# Tuning a minibinder against an HMA2 domain protein

The target is an HMA2 domain-containing protein from the bacterium Thioalkalivibrio, and the sequence used here may be just one domain of it. Its binding site combines beta strands, helices and loops, with hydrophobic side chains lying alongside positively charged ones.

Target sequence: MIEVEGVRIRWVLPGRVKLYIDDLVGEQELAERLESDVAGIDGVKDFRVDAQTGVATLRYDRKRITTPASTKALLAVLKRHFPERDFSSIEHWVAERNRPSKG

The starting minibinder, 92 residues long: NEEEEEEEKMANEIEEVFEEAREKGKEISYDDVFNKAVKVVKKYISYKGVAEKFVAIQLKIAEGYGLLGAIELVEKEGLDFEKMKEESKKNQ

Folding the sequences together gives this model.
């Protein structure tokens, strides 16, 4: 129901997410670039966007997607594609999981 | 595979319940949406208490989770359904 950082979560299954991303509606080239960049993240098995609807599906490795490397990569991709968007919530989430005292 | 297809069918049916609630706005209570979604899940998952837990997690996410937080919630909160329901009551 509520959009958080430009994404509305439709549902989450273990290993799979359905999303709505309004900014991608009608933006075929941006959607294709995002598909490619997200698919390259360690822990992402597949990412598809339908630019006509803004609906996306993400398939992820349940063991790897929340690792420091994967979460930092995801944040970097998001910031590159949506530089004007506020990501402070996800930045904090990533910083807390990547604190040196964990390792 | 057939298990993944059935799970996605279930999730899409739950999404239809949530979309219907959005269309009606404030005419539908949280409890009404919850109960409708639980009935959908119970067609697919027979484990005692699992449907209620799953639906509560999905509704919580729909209230305002980002992608990483939503994934984390699903992975961490599988067994803490009562905690999630209790926390929702405290915010009333």
């Amino acid at each position: 129901m509520i959009e958080v950082e430009g994404v509305r979560i439709r549902w989450v299954l273990p290993g799979r997410v359905k999303l709505y991303i309004d900014d991608l509606v009608g933006e075929q080239e941006l959607a294709e670039r995002l598909e490619s960049d997200v698919a390259g993240i360690d822990g992402v098995k597949d990412f598809r966007v339908d630019a006509q609807t803004g609906v996306a599906t993400l398939r992820y490795d349940r063991k790897r997607i929340t690792t420091p490397a994967s979460t930092k990569a995801l944040l970097a991709v998001l910031k590159r594609h949506f530089p004007e968007r506020d990501f402070s919530s996800i930045e904090h989430w990533v910083a807390e999981r990547n604190r040196p005292s964990k390792g | 595979n057939e298990e993944e297809e059935e799970e996605e069918k279930m999730a899409n049916e739950i999404e239809e319940v949530f979309e219907e609630a959005r269309e009606k706005g404030k005419e539908i209570s949280y409890d009404d949406v919850f109960n409708k979604a639980v009935k959908v899940v119970k067609k697919y998952i027979s484990y005692k208490g699992v449907a209620e837990k799953f639906v509560a997690i999905q509704l919580k996410i729909a209230e305002g989770y980002g992608l990483l937080g939503a994934i984390e919630l699903v992975e961490k909160e599988g067994l803490d359904f009562e905690k999630m329901k209790e926390e929702s009551k405290k915010n009333q």

At the outset, the binder's glutamate-rich helix 1 faces target R10, W11, R16 and K18. Helix 3 lies against target I9, V12 and L13, while helix 4 reaches from the strands across to target W93.

Every structure and every effect on binding described here comes from computational prediction, not from measurement. Each round makes one or more substitutions in the parent, meaning the best design so far, and is compared with it.

## Round 1: I71Y

With I71Y, predicted affinity falls sharply. The isoleucine on helix 4 rests against target V17 and Y60, but the tyrosine variant cannot be placed reliably on the target. A larger ring with a polar tip probably does not fit this space. The starting design remains the parent.

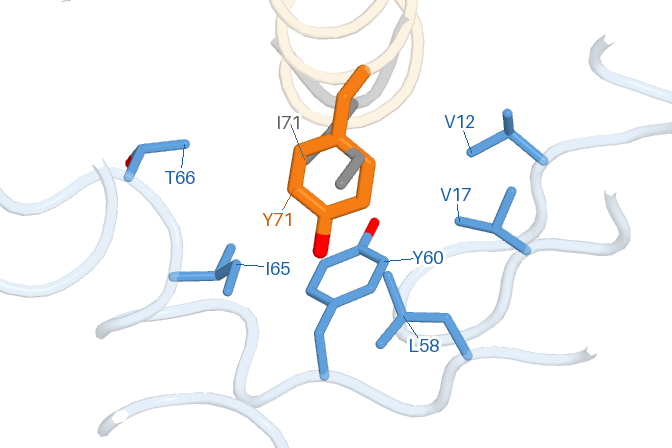
I71Y laid onto the parent's pose near target V17, L58 and Y60, with the old side chain gray, the new one orange and target residues blue. Only one of the repeated predictions is pictured each time, with dashes for its possible hydrogen bonds; some don't hold up in repeat predictions, and the text doesn't count them.

## Round 2: G66N

G66N is predicted to weaken binding greatly and is dropped. The glycine, in the loop before helix 4, only grazes target V4 and I9. Asparagine meets target E3 and I90, but the pose shifts: binder E4 loses its salt bridge to target R59, and binder N12 its hydrogen bond to target W11. The added side chain seems hard to accommodate in this parent.

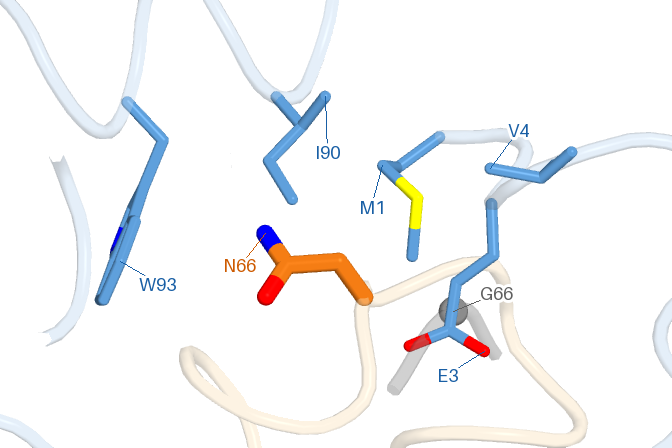
G66N beside target E3, V4 and I90.

## Round 3: Q58N and G66N

Together, Q58N and G66N are predicted to make binding far weaker, so neither is kept. On helix 3, N58 preserves the glutamine's hydrogen bond to the backbone of target V12, while N66 touches target I90. Binder N12 again loses its bond to target W11. Since G66N is costly alone, this says little about Q58N.

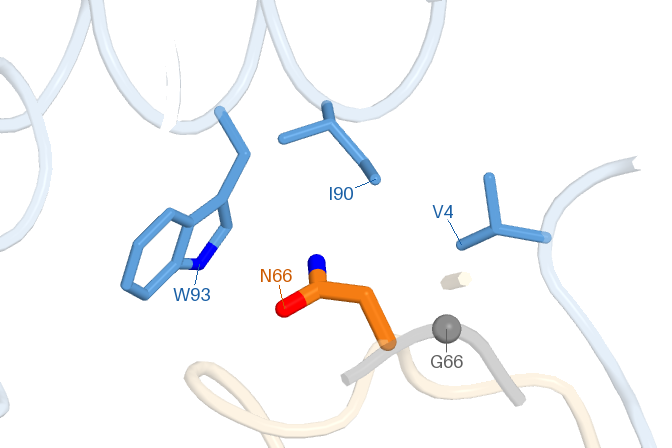
G66N in the double variant, with target V4, I90 and W93.

## Round 4: I61A and G66N

Combining I61A with G66N raises predicted affinity, and this variant becomes the parent. On helix 3, alanine keeps the isoleucine's contact with target V12 but gives up target I9, which binder A70 now meets. N66 lies against target I90 and hydrogen bonds to target S89.

Comparison with round 2 shows that I61A turns the G66N variant from a loss into a gain, perhaps by letting the binder settle differently. Whether I61A would help alone is untested.

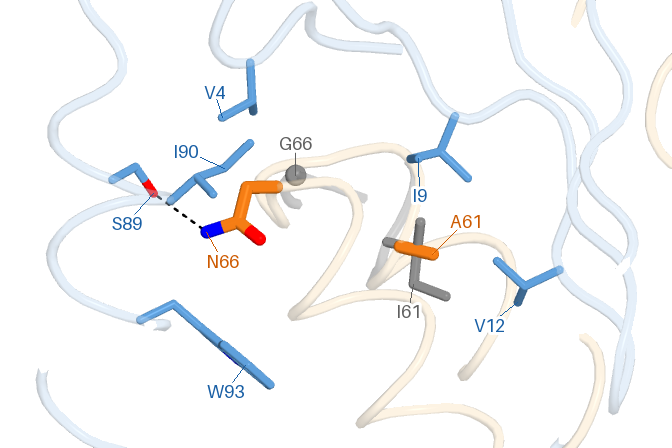
I61A and G66N among target I9, V12, S89 and I90.

## Round 5: N66P

The N66P variant is predicted to bind much more weakly and is discarded. Proline cannot supply the hydrogen bond to target S89, and it leaves target I90 for glancing contact with target E5 and I9. A backbone hydrogen bond between binder A62 and target I2 also disappears, suggesting that the rigid ring disturbs the loop's surroundings.

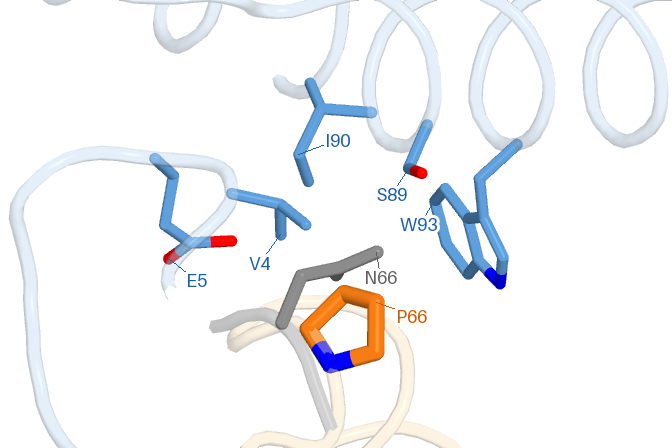
N66P near target E5, S89 and I90.

## Round 6: L67A

Predicted affinity falls with L67A, so leucine stays. From the start of helix 4, it reaches L19 and L58 on the target's strands, whereas alanine only brushes target I9 and L19. The shorter side chain probably leaves hydrophobic space unfilled.

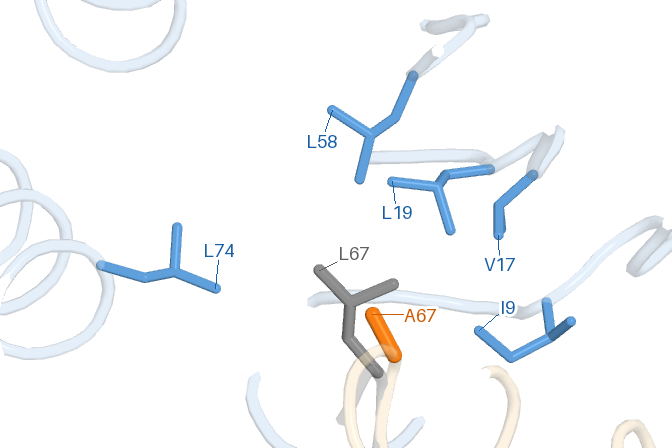
L67A facing target I9, L19 and L58.

## Round 7: N66S

N66S is predicted to weaken binding, and the parent stands. Serine can form hydrogen bonds, but here it loses both target S89 and I90 and merely skims target V4, E5 and I9. Polarity alone appears insufficient without asparagine's reach.

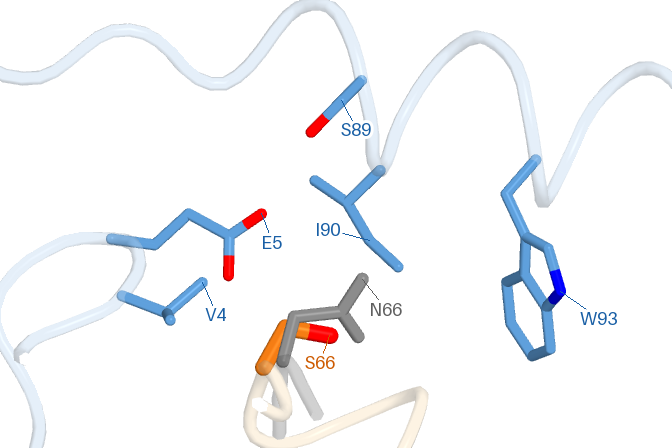
N66S with target V4, E5, S89 and I90.

## Round 8: E75W

E75W brings a steep fall in predicted affinity and is not retained. This helix 4 glutamate forms a salt bridge with target R62 and hydrogen bonds to target Y60 and the backbone of target G15. Tryptophan only leans on the arginine. Its bulk is apparently a poor exchange for a charged group that accepts hydrogen bonds.

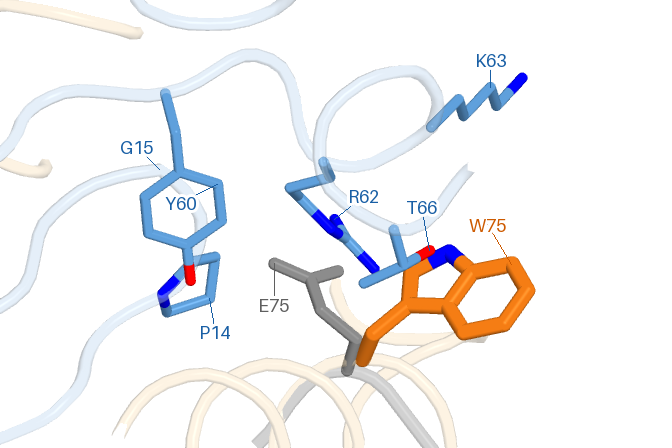
E75W beside target G15, Y60 and R62.

## Round 9: I57L

I57L leaves predicted affinity about the same, so the parent keeps isoleucine. Leucine turns a faint helix 3 contact with target V12 into a fuller one, while binder A11 loses contact with target L13. A new local contact need not improve the interface as a whole.

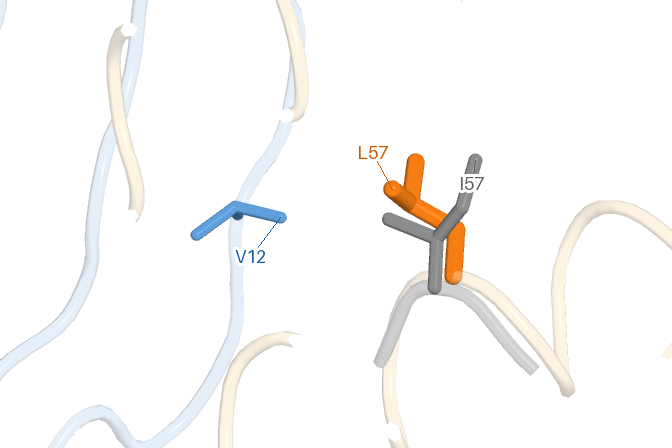
I57L next to target V12.

## Round 10: I57M and G64M

The variant carrying I57M and G64M is predicted to bind far worse and is set aside. M57 rests on target V12, and in the loop M64 trades glycine's slight contact with target V4 for an equally slight one with target I9. Hydrogen bonds to the backbone of target I2 and G15 are lost. Replacing a flexible glycine may strain the loop, but the effects of the two substitutions cannot be separated.

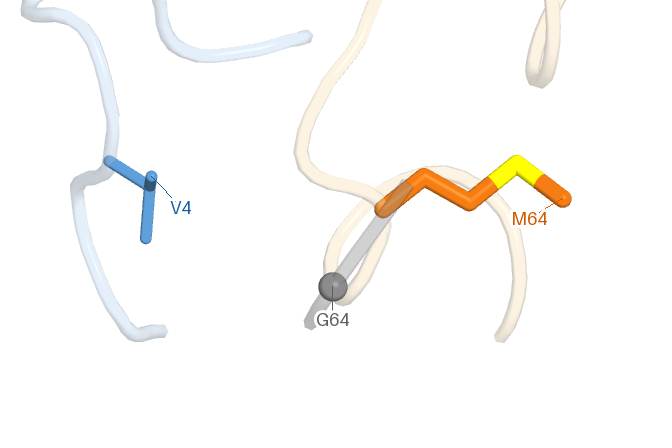
G64M near target V4.

## Round 11: A70K

With A70K, the design is predicted to bind far more weakly, and alanine is kept. Its methyl group on helix 4 sits against target I9, whereas the lysine variant yields no trustworthy arrangement of the complex. A long, charged side chain probably crowds this hydrophobic contact.

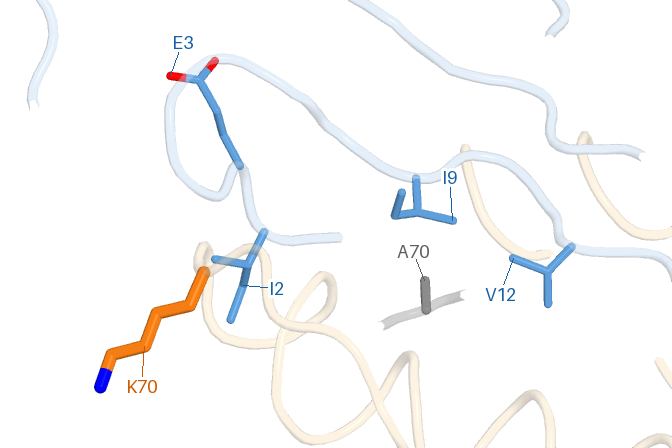
A70K laid onto the parent's pose, near target I2, E3, I9 and V12.

## Round 12: A62V

A62V is predicted to strengthen binding and is carried forward. Both residues contact target M1 from helix 3, but valine offers more hydrophobic surface. Elsewhere, binder Q58, L67 and R22 gain contacts with target V12, V17 and R8, respectively. The benefit may come from a closer overall fit, although the backbone hydrogen bond to target I2 is not evident in this variant.

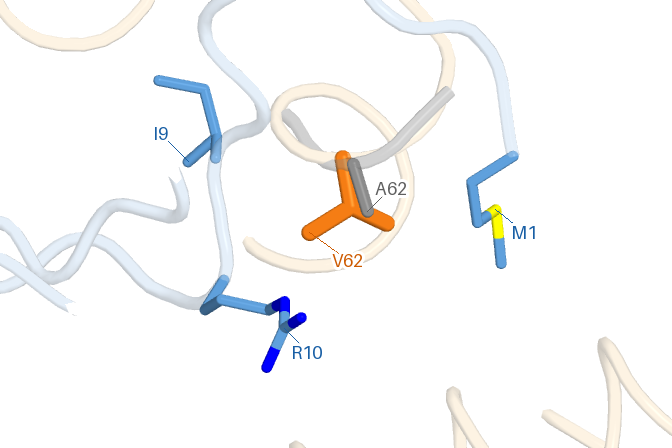
A62V alongside target M1, I9 and R10.

## Round 13: N66D

Predicted affinity drops steeply with N66D, so asparagine remains. Aspartate keeps both the hydrogen bond to target S89 and the contact with target I90, so its direct contacts do not explain the result. Its negative charge may be unwelcome near target E5 or costly to shield from water. Some packing elsewhere is also lost, including binder I71 against target V17.

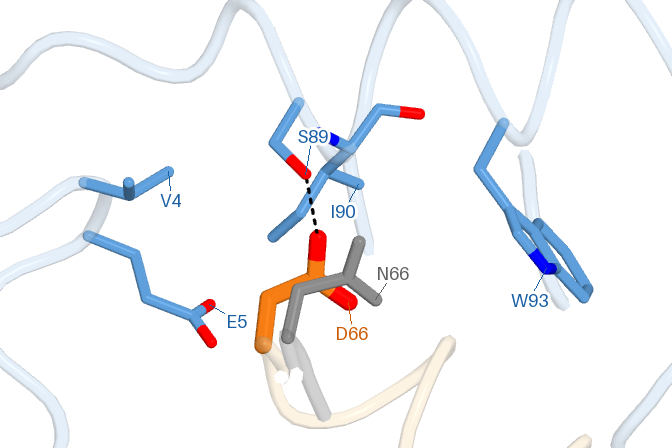
N66D among target E5, S89, I90 and W93.

## Round 14: N12W and L68Y

Pairing N12W with L68Y gives a design predicted to bind worse, and both are dropped. On helix 1, tryptophan gives up the asparagine's hydrogen bonds to target W11 and K18 and finds no stable partner. On helix 4, tyrosine retains the leucine's contacts with target T71, L74 and W93 and adds target I90. The lost bonds are a plausible cause, but either substitution could contribute.

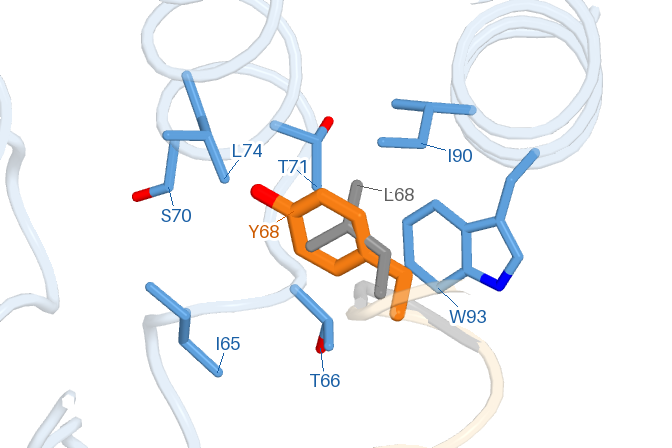
L68Y against target T71, L74, I90 and W93.

## Round 15: N12F

N12F lowers predicted affinity, leaving the parent unchanged. Phenylalanine makes only passing contact with target W11 and K18 and cannot replace the hydrogen bonds to them. This single substitution supports the idea that position 12 benefits more from a polar amide than from an aromatic ring.

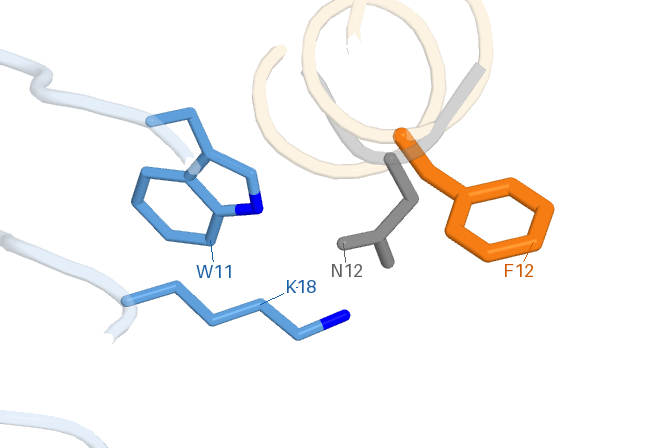
N12F beside target W11 and K18.

## Round 16: R22Y

The R22Y variant is predicted to bind more weakly and is not adopted. The helix 1 arginine touches target M1 and R8, so replacing it removes a close pairing of positive charges. However, tyrosine moves to target R10, and at the other end of the helix, binder E4 loses its links to target R16 and R59. That rearrangement may outweigh both the reduced repulsion and a new salt bridge from binder E7 to target R62.

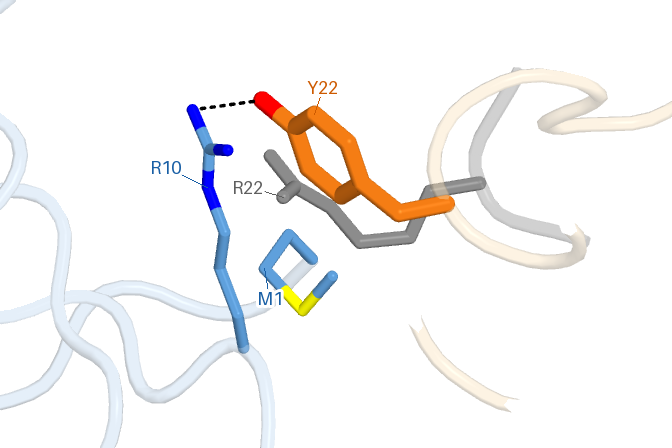
R22Y near target M1 and R10, with the parent laid onto the new pose.

## Round 17: Q58N

With Q58N, the design is predicted to bind more tightly and becomes the parent. The shorter amide keeps the hydrogen bond to the backbone of target V12, while its packing moves from that valine to target W11. Binder L79 gains a backbone hydrogen bond to target R62, though binder L67 and I71 lose contact with target V17.

A shorter link may seat helix 3 more favorably. In round 3, any such benefit was either hidden by G66N or absent in that parent.

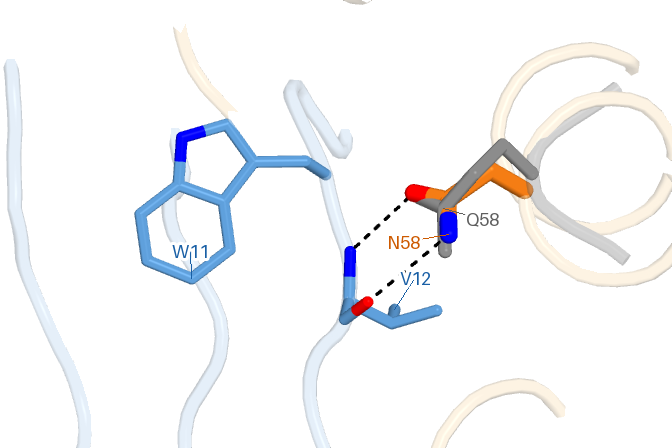
Q58N with target W11 and V12.

## Round 18: D31E

Predicted affinity is essentially unchanged by D31E, and the parent is retained. Neither acidic residue makes lasting contact with the target from helix 2, which probably explains why the extra length matters so little.

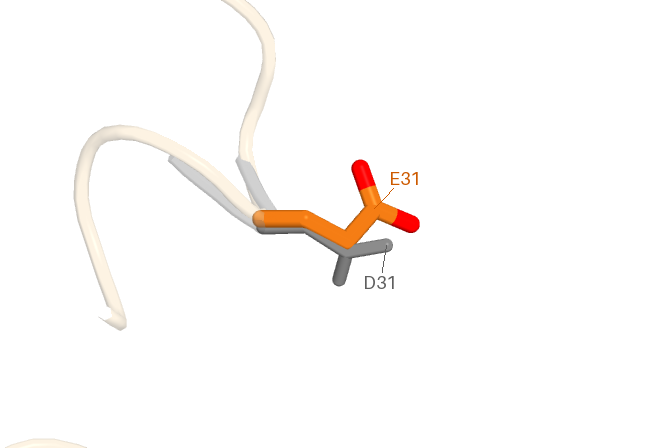
D31E, with no target residue close enough to be drawn.

## The final design

The best design comes from round 17 and carries Q58N, I61A, A62V and G66N. It is predicted to bind far more tightly than the starting design, with a confidently modelled interface.

Final sequence: NEEEEEEEKMANEIEEVFEEAREKGKEISYDDVFNKAVKVVKKYISYKGVAEKFVAINLKAVEGYNLLGAIELVEKEGLDFEKMKEESKKNQ

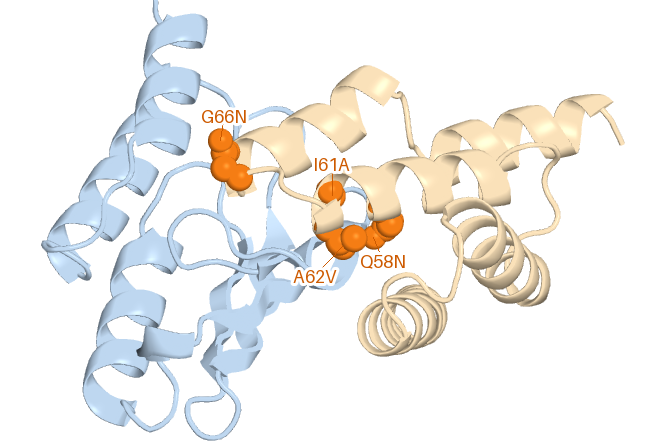
The final complex, with the target pale blue, the binder pale orange and the side chains from Q58N, I61A, A62V and G66N as orange spheres.

## What this target wants from a binder

On helix 4, the predictions favor hydrophobic side chains of matched size: L67 against target L19 and L58, I71 against target Y60, and a small alanine at 70. Binder L68 covers target L74 and W93, though it is never varied alone.

Around these, they favor specific polar partners. Binder E75 pairs with target R62, and binder N12 hydrogen bonds to target W11 and K18. The helix 1 glutamates, whose individual value is untested, complement target R10, R16, K18 and R59.

On helix 3 and the following loop, the favored combination is a short amide at 58 for the backbone of target V12, alanine at 61, valine at 62 against target M1, and a neutral asparagine at 66 reaching target S89.

The changes to avoid, by these predictions, are aromatic rings at binder positions 12, 22, 71 and 75, shortening L67, lysine at 70, and proline, serine or aspartate at 66. Even asparagine at 66 is disfavored while position 61 is isoleucine, so those positions are best designed together.